# An antibody Fv against a Nocardia recombinase domain

The starting design is an antibody Fv set against a resolvase/invertase-type recombinase catalytic domain-containing protein from Nocardia terpenica, possibly just one domain of it. Every structure and binding outcome here comes from computation rather than measurement.

Target sequence: MLRAVGYINSALPGWPNNEDRVQRHARSLGYHLARVLVYSTSTVDDPIARLLNTARNYDAAAVITPTLEHIGGDPAPIRAVCDLEIIYPATTYART

Starting design: VH: EVQLVESGGGLVQPGGSLRLSCAASGFTDDNDYIHWVRQSPGKGLEWVARINPGFGYTRYADSVKGRFTISADTSKNTAYLQMNSLRAEDTAIYYCSRDRSDLVGLLDYWGQGTLVTVSS VL: DIQMTQSPILLSASVGDRVTITCRASQDIDDDLAWYQQRTNGSPRLLIYSASNLQSGVPSRFSGSRSGTDFTLTISSLQPEDEADYYCQQYDLDPATFGAGTKVEIK

Modelled complex:
């Protein structure tokens, strides 16, 4: 079973319900959800850099997140490392 | 309960080879990593290598890359460390350890260790 | 590689004393910091994970805290069985790295 890392920006609406939704989405796509990162902008200097470090360290094939807004709107940094799976709307941004 | 038992340590000359084994009981999750960590008086605790036995993902410390090979046989619940081109600085107690798959690198189960001595 | 600087190297204290061991990371490691206990002739045993979470089965006199890149292990009331070496470890960035250790002796 390929591995995924979940990412949630806790400053956005829907938290903590987003953790359950990330878990369910990973299961529906057949991923093992190895870790879920929950950050607010006040607790971490560079959340995307830390997400990418975790994705590499956990041998993740995908990052799963509720919407593009959670990662700041730009899929490119994640796609350089692995697939990006958006839940709303359900969308796969394939690794480049 | 998870138990880890290392074996295969011993005395070897520089340039020699050894194969260490880590027999795990209670090992049932394809997503758990098995690590080798060594301990010596000069360098203390030093991470050596890890493997995800289910998928074969491997990582090595720079100090051993090219000389050591980690592998696993899931049918035997056993991980191995093949150590080639051994050097005096490889002298250490070698532990195998298991991490939590949700916190890679967090070592919550440790074996008792096996001593490797590299000396002429 | 992230360097973990641990202090003191040696600590001698009496039963009942409050003991504090510190560990400094050379860069931000989030909360990805563990503390291990190693008794003479024993293997490392996980005490604290994620900087402050107590591992199951570990006595409540052990606690961990973080301030930036400075991490602290505290034993609130030292017991005879706590005589051991203590190590911190970061698991944020490959390769995982350990502090040099603190030997705690009972006086």
């Amino acid at each position: 079973m390929l591995r995924a890392v979940g990412y949630i920006n806790s400053a956005l609406p829907g938290w903590p319900n987003n953790e359950d939704r990330v878990q369910r989405h990973a299961r529906s796509l057949g991923y093992h959800l190895a870790r879920v990162l929950v950050y607010s902008t006040s607790t971490v200097d560079d959340p995307i850099a830390r997400l990418l470090n975790t994705a590499r360290n956990y041998d993740a094939a995908a990052v799963i997140t509720p919407t593009l807004e959670h990662i700041g709107g730009d899929p490119a940094p994640i796609r350089a490392v692995c697939d990006l799976e958006i839940i709303y709307p359900a969308t796969t941004y394939a690794r480049t | 309960e998870v138990q880890l038992v290392e074996s295969g340590g011993g005395l070897v000359q520089p340039g020699g080879s050894l194969r260490l084994s880590c027999a795990a009981s209670g090992f049932t999750d394809d997503n758990d990593y098995i690590h080798w960590v060594r301990q010596s008086p000069g360098k203390g605790l030093e991470w050596v290598a890890r493997i995800n036995p289910g998928f074969g993902y491997t990582r090595y410390a720079d100090s051993v890359k090219g000389r050591f090979t980690i592998s696993a046989d899931t049918s035997k619940n056993t991980a191995y460390l093949q150590m080639n081109s051994l050097r005096a600085e490889d002298t250490a107690i070698y532990y195998c350890s298991r991490d939590r798959s949700d916190l890679v690198g967090l070592l919550d189960y440790w074996g008792q260790g096996t001593l490797v001595t590299v000396s002429s | 590689d992230i360097q973990m600087t641990q202090s003191p190297i040696l600590l001698s204290a009496s039963v009942g004393d409050r003991v504090t061991i510190t560990c400094r990371a050379s860069q931000d490691i989030d909360d990805d910091l563990a503390w291990y206990q190693q008794r003479t002739n024993g293997s490392p045993r996980l005490l604290i994970y994620s900087a402050s979470n107590l591992q199951s089965g570990v006595p409540s006199r052990f606690s961990g805290s973080r301030s930036g890149t400075d991490f602290t292990l505290t034993i609130s009331s030292l017991q005879p069985e706590d005589e051991a070496d203590y190590y911190c470890q970061q698991y944020d960035l490959d390769p995982a790295t350990f502090g040099a250790g603190t030997k705690v002796e009972i006086k």

Numbering runs sequentially along each chain. Binder residues are marked VH or VL, and unmarked residues belong to the target.

VH covers the target's N-terminus, the strand residues Arg3 and Arg35, and the end of a helix leading into Asp59. VL brings aspartates to Arg35 and to Arg50 on that helix. Each trial makes two swaps in the working design, the best so far.

## CDR-H2 and the loops near the target's arginines

Is the variant with VH R50Y and VL I29R predicted to bind more strongly? No, it appears to bind more weakly. VH Arg50 hydrogen-bonds to the side chain and backbone of Asn57, while VL Ile29 only grazes the target's Arg50. The variant has no reliable pose, but tyrosine may lack arginine's flexible reach, and VL Arg29 puts positive charge near positive charge.

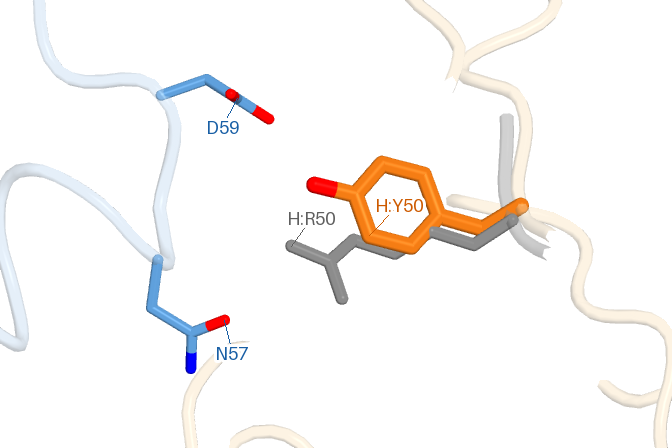
VH R50Y is overlaid on the earlier pose near Asn57 and Asp59, with the old side chain gray, the new one orange and target residues blue. Throughout, dashed lines are the polar contacts of just the one model drawn; the text goes by what most predictions agree on, which may be fewer bonds.

What would you expect from VH F55L with VH R59V? Expect weaker binding, probably. VH Phe55 rests against Met1, and VH Arg59 bonds to the Arg56 backbone and forms a salt bridge with Asp59. No dependable pose emerges. Valine cannot supply those polar contacts, though leucine's smaller surface could matter too.

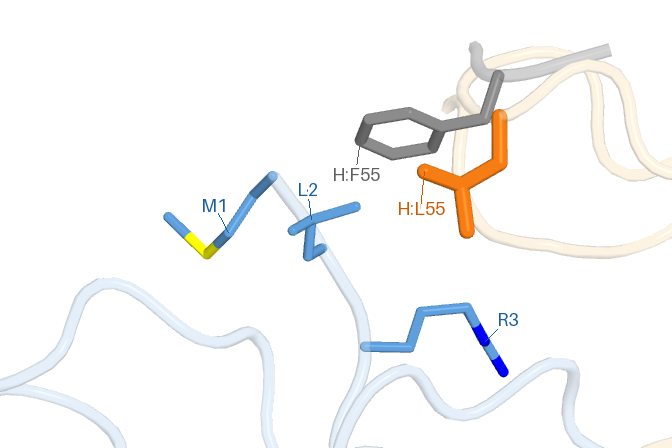
VH F55L is overlaid on the earlier pose beside Met1, Leu2 and Arg3.

Does the binder attach better after VH D102S and VL D30F? No, it is predicted to attach less well, and its placement is uncertain. VH Asp102 only brushes Ala34, Arg35 and Tyr58, whereas VL Asp30 forms a salt bridge with the target's Arg50. Both swaps remove negative charge near arginines, a plausible cost. The starting design remains the working design.

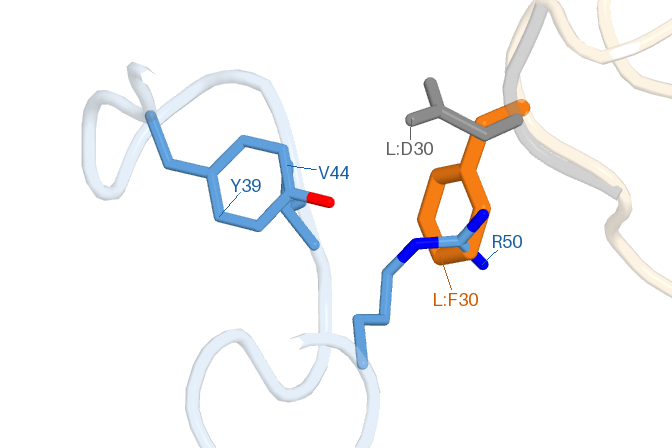
VL D30F is overlaid on the earlier pose near the target's Tyr39, Val44 and Arg50.

## CDR-L3, the target helix and their surroundings

How do VL L93S and VL D94T compare with the working design? They are predicted to outperform it by a wide margin. VL Leu93 and VL Asp94 hardly reach Asn53 and Asn57, but VL Ser93 hydrogen-bonds to Asn53 and VL Thr94 to Asn57. VH Arg50 also gains a salt bridge with Asp59. Small hydroxyl side chains seem to suit these amides, which both donate and accept hydrogen bonds. Both swaps enter the working design.

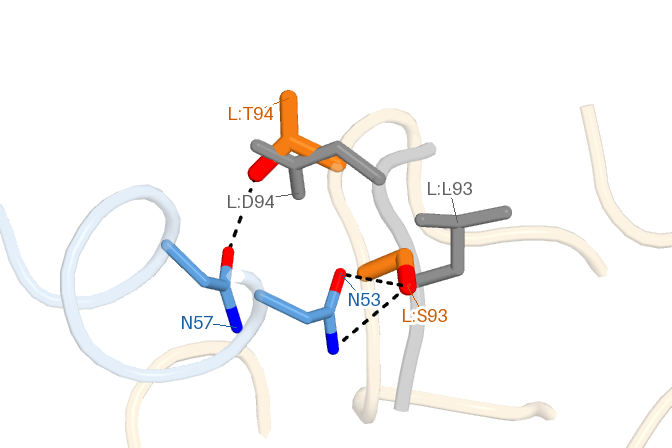
VL L93S and VL D94T are shown with Asn53 and Asn57.

Is binding predicted to strengthen with VH R59L and VL D28S? No, it appears to weaken. VH Leu59 keeps no steady contact where arginine held Arg56 and Asp59. VL Ser28 only skims the target's Arg50, which aspartate held by a salt bridge. VL Asp30 picks up that arginine, but VL Thr94 loses its bond to Asn57. The lost charge pairs probably outweigh the replacement.

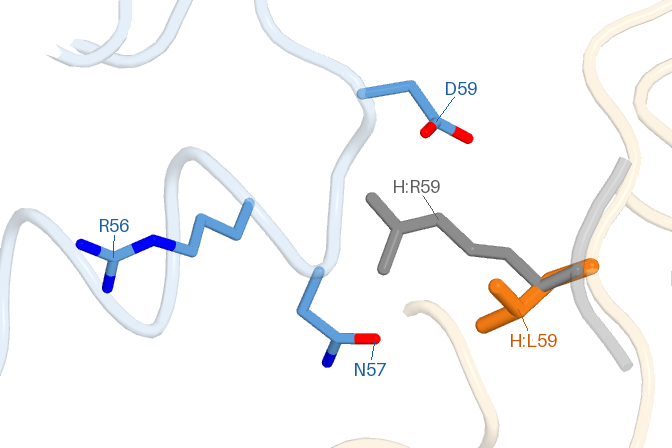
VH R59L is shown near Arg56, Asn57 and Asp59.

What should we expect from VH Y33K and VL D92S? Expect much weaker binding, with no trustworthy pose. In the working design, VH Tyr33 lies against Arg3 and hydrogen-bonds to Asp59 and the Tyr58 backbone. VL Asp92 pairs with the target's Arg50 and bonds to Asn53 and Asn57. Losing either the ring or the charge could undo a well-connected position.

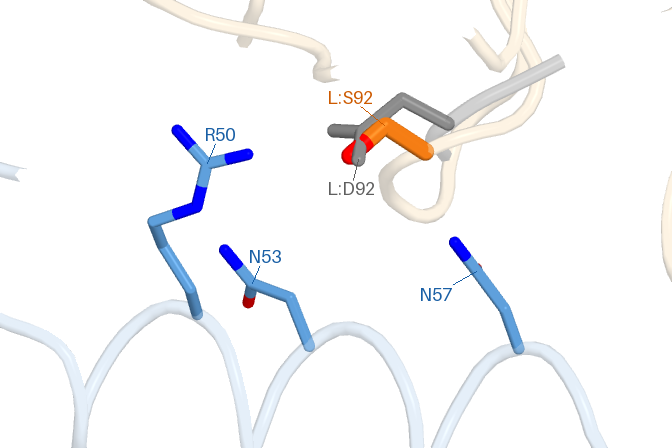
VL D92S is shown with the target's Arg50, Asn53 and Asn57.

Would VH V104G and VL D32K help the binder attach? No, it is predicted to attach far less well. VH Val104 packs against Tyr58 and bonds to it through the backbone, while VL Asp32 forms a salt bridge with Arg35. The variant cannot be placed with confidence, but glycine offers no side chain for packing, and lysine would likely repel Arg35.

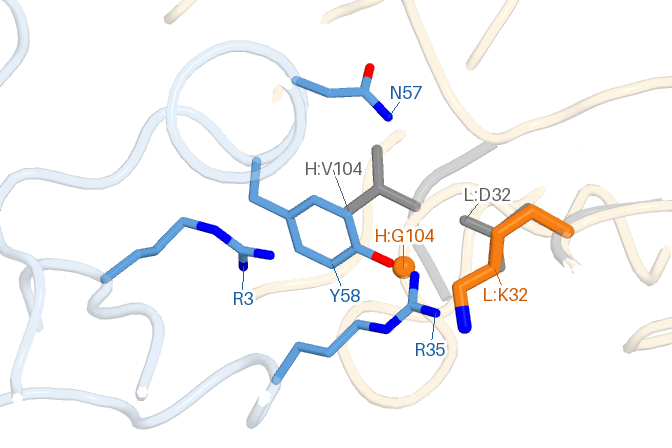
VH V104G and VL D32K are overlaid on the earlier pose near Arg3, Arg35, Asn57 and Tyr58.

How does the pair VH Y33P and VL S93L measure up? It probably underperforms the working design badly, and no convincing pose appears. Proline lacks the aromatic ring and hydroxyl that engage Arg3, Tyr58 and Asp59, and leucine lacks the hydroxyl that meets Asn53. Either loss could contribute.

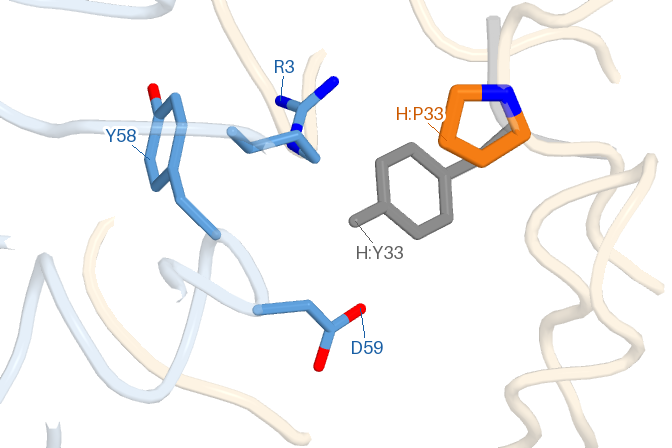
VH Y33P is overlaid on the earlier pose beside Arg3, Tyr58 and Asp59.

Are VL S93L and VL T94A predicted to tighten binding? No, they appear to loosen it. Leucine packs against Asn53 instead of hydrogen-bonding, and alanine scarcely meets Asn57. The neighbors suffer too: VL Tyr91 loses a backbone bond to Asn57, and VL Asp92 loses a bond to Asn53. The hydroxyls may therefore help seat the whole loop, and the working design keeps them.

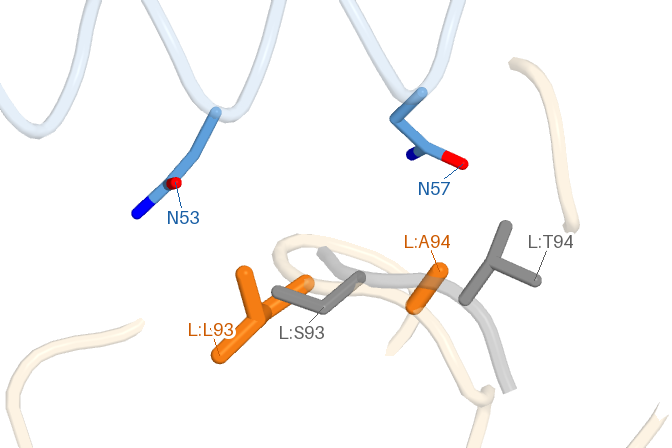
VL S93L and VL T94A are shown with Asn53 and Asn57.

## The VH loops, from Asp59 to the target's N-terminus

What would you expect if VH R50D and VH R59Y came together? Expect far weaker binding, most likely. Both arginines form salt bridges with Asp59 and bond to the nearby helix backbone. No reliable pose results. The swaps remove Asp59's positive partners and put a negative charge beside it, which is probably unfavorable.

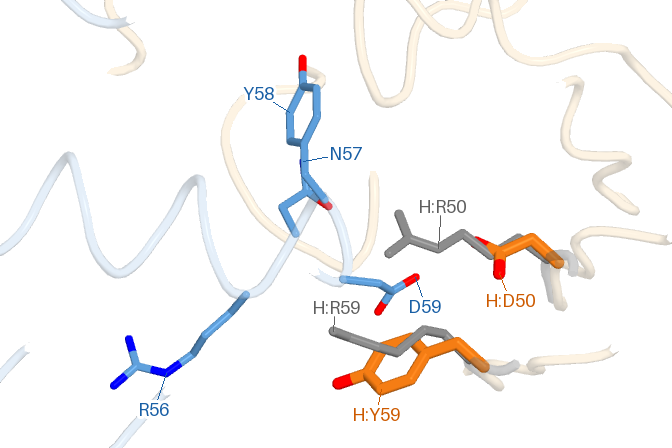
VH R50D and VH R59Y are overlaid on the earlier pose near Arg56, Asn57, Tyr58 and Asp59.

Does the binder hold on better with VH F55Y and VL S93L? No, the prediction is a poorer hold. VH Phe55 packs against Met1 and Leu2, while tyrosine packs against Met1 and adds hydrogen bonds to the backbone of both. VL Asp30 also gains a salt bridge with the target's Arg50. However, VL Leu93 gives up the bond to Asn53. Leucine here accompanies the earlier losses too, making it the likelier cause.

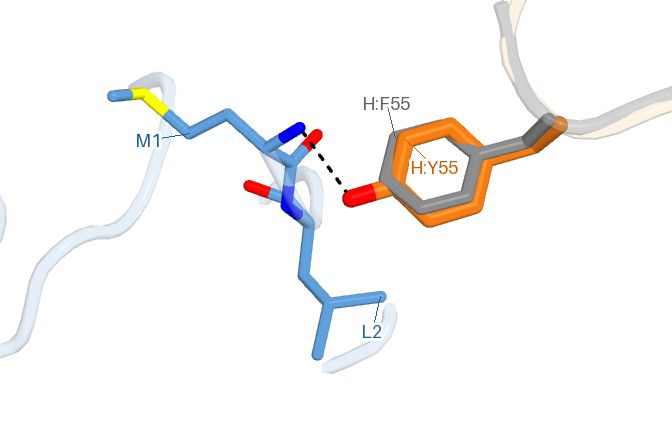
VH F55Y is shown beside Met1 and Leu2.

Where do VH Y33W and VH F55R stand against the working design? They are predicted to fall far below it, without a settled pose. Tryptophan is aromatic, but it is bulkier than tyrosine and lacks the hydroxyl suited to Asp59. Arginine replaces the ring against Met1 and Leu2 with a positive charge near Arg3. Either mismatch might be responsible.

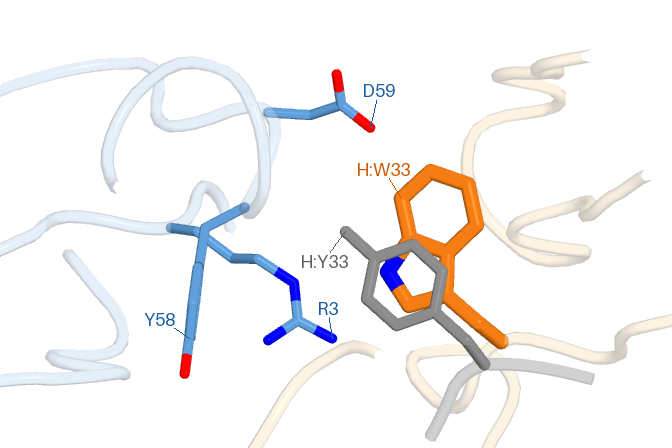
VH Y33W is shown with Arg3, Tyr58 and Asp59.

Is stronger binding predicted for VH R50E with VH L103D? No, it appears weaker, and the binder takes a different pose. VH Glu50 bonds to Tyr58, where arginine engaged Asn57 and Asp59. VH Asp103 pairs with the target's Arg50, where leucine only brushed Arg35 and Tyr58. These new contacts belong to another arrangement and evidently do not compensate, so the working design stands.

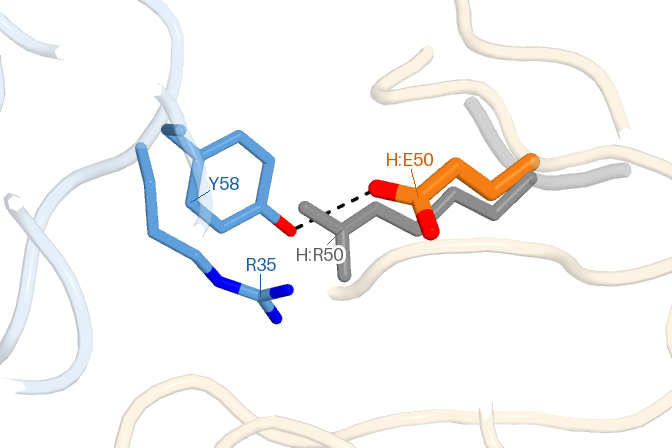
VH R50E is shown near Arg35 and Tyr58, with the old binder overlaid on the new pose.

What would you expect from VH F55Y with VH R100N? Expect stronger binding, probably. Tyrosine keeps phenylalanine's packing against Met1 and Leu2 and hydrogen-bonds to their backbone, this time with VL Ser93 intact. Neither arginine nor asparagine at VH 100 touches the target steadily. Elsewhere, VH Asp102 gains a bond to His32, VH Leu103 packs against Arg35, and VL Asp30 forms a salt bridge with Arg35. Removing a positive charge may help indirectly, but neither swap is tested alone, so the credit is shared. Both join the working design.

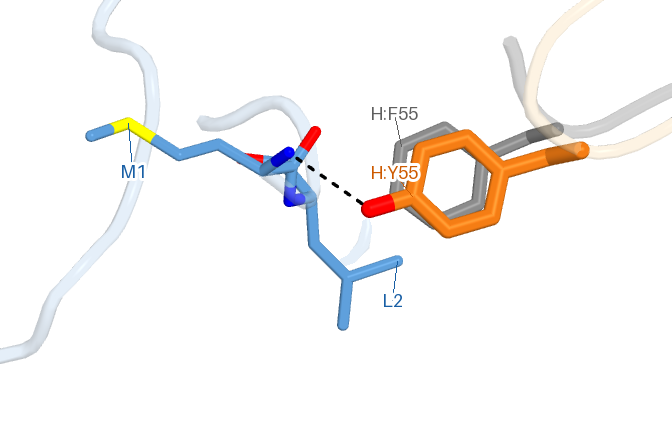
VH F55Y is shown with Met1 and Leu2.

Does the binder attach better after VH N31D and VH Y33P? No, it is predicted to attach far less well. VH Asn31 bonds through its backbone to Arg3 and rests against His32, whereas aspartate merely grazes Met1 and Arg3. Proline gives up tyrosine's bonds to Tyr58 and Asp59 and hardly meets Arg3. VH Asp102 gains a backbone bond to Tyr58, but VH Arg50 loses a bond to Asn57, VH Tyr55 loses its bond to Leu2, and VH Leu103 leaves Arg35. Disturbing CDR-H1 seems to unsettle the neighboring loops, and the pair is dropped.

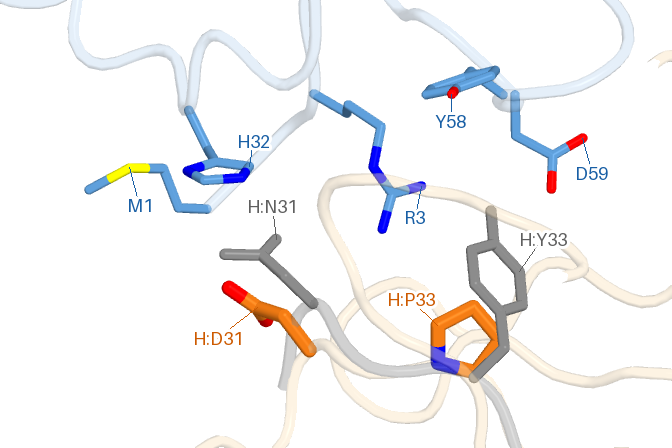
VH N31D and VH Y33P are shown near Met1, Arg3, His32, Tyr58 and Asp59.

## The whole interface

The best design carries VL L93S, VL D94T, VH F55Y and VH R100N. It is predicted to bind far better than the starting design, with moderate confidence in the modelled interface.

Final design: VH: EVQLVESGGGLVQPGGSLRLSCAASGFTDDNDYIHWVRQSPGKGLEWVARINPGYGYTRYADSVKGRFTISADTSKNTAYLQMNSLRAEDTAIYYCSRDNSDLVGLLDYWGQGTLVTVSS VL: DIQMTQSPILLSASVGDRVTITCRASQDIDDDLAWYQQRTNGSPRLLIYSASNLQSGVPSRFSGSRSGTDFTLTISSLQPEDEADYYCQQYDSTPATFGAGTKVEIK

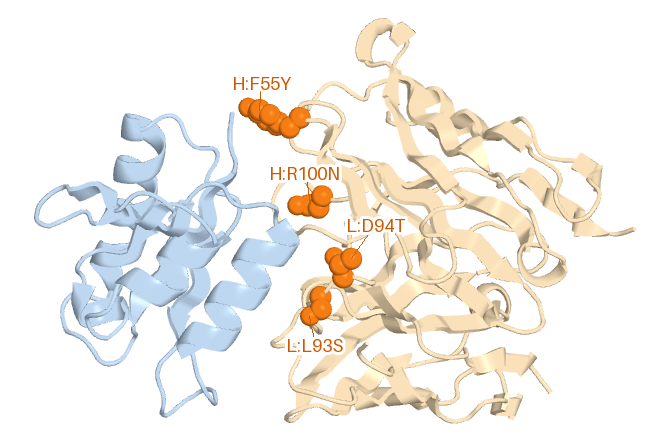
The final complex shows the target in pale blue and the binder in pale orange, with side chains that differ from the start as orange spheres.

What does this target want from a binder? Since the swaps come in pairs, the lessons for single positions are inferences. Along the helix, the predictions favor small hydroxyl side chains at VL 93 and VL 94, facing Asn53 and Asn57. They favor arginines at VH 50 and VH 59 around Asp59, and aspartates at VL 28, 30, 32 and 92 facing the target's Arg35 and Arg50.

They also favor tyrosine where packing and hydrogen bonding are both available: at VH 33 beside Arg3 and Asp59, and at VH 55 against Met1 and Leu2, where it succeeds alongside VH Asn100. VH Val104 supplies nonpolar packing against Tyr58.

The predictions argue against reversing or removing the paired charges, putting nonpolar side chains opposite the helix's asparagines, and replacing VH Tyr33 with lysine, proline or even tryptophan.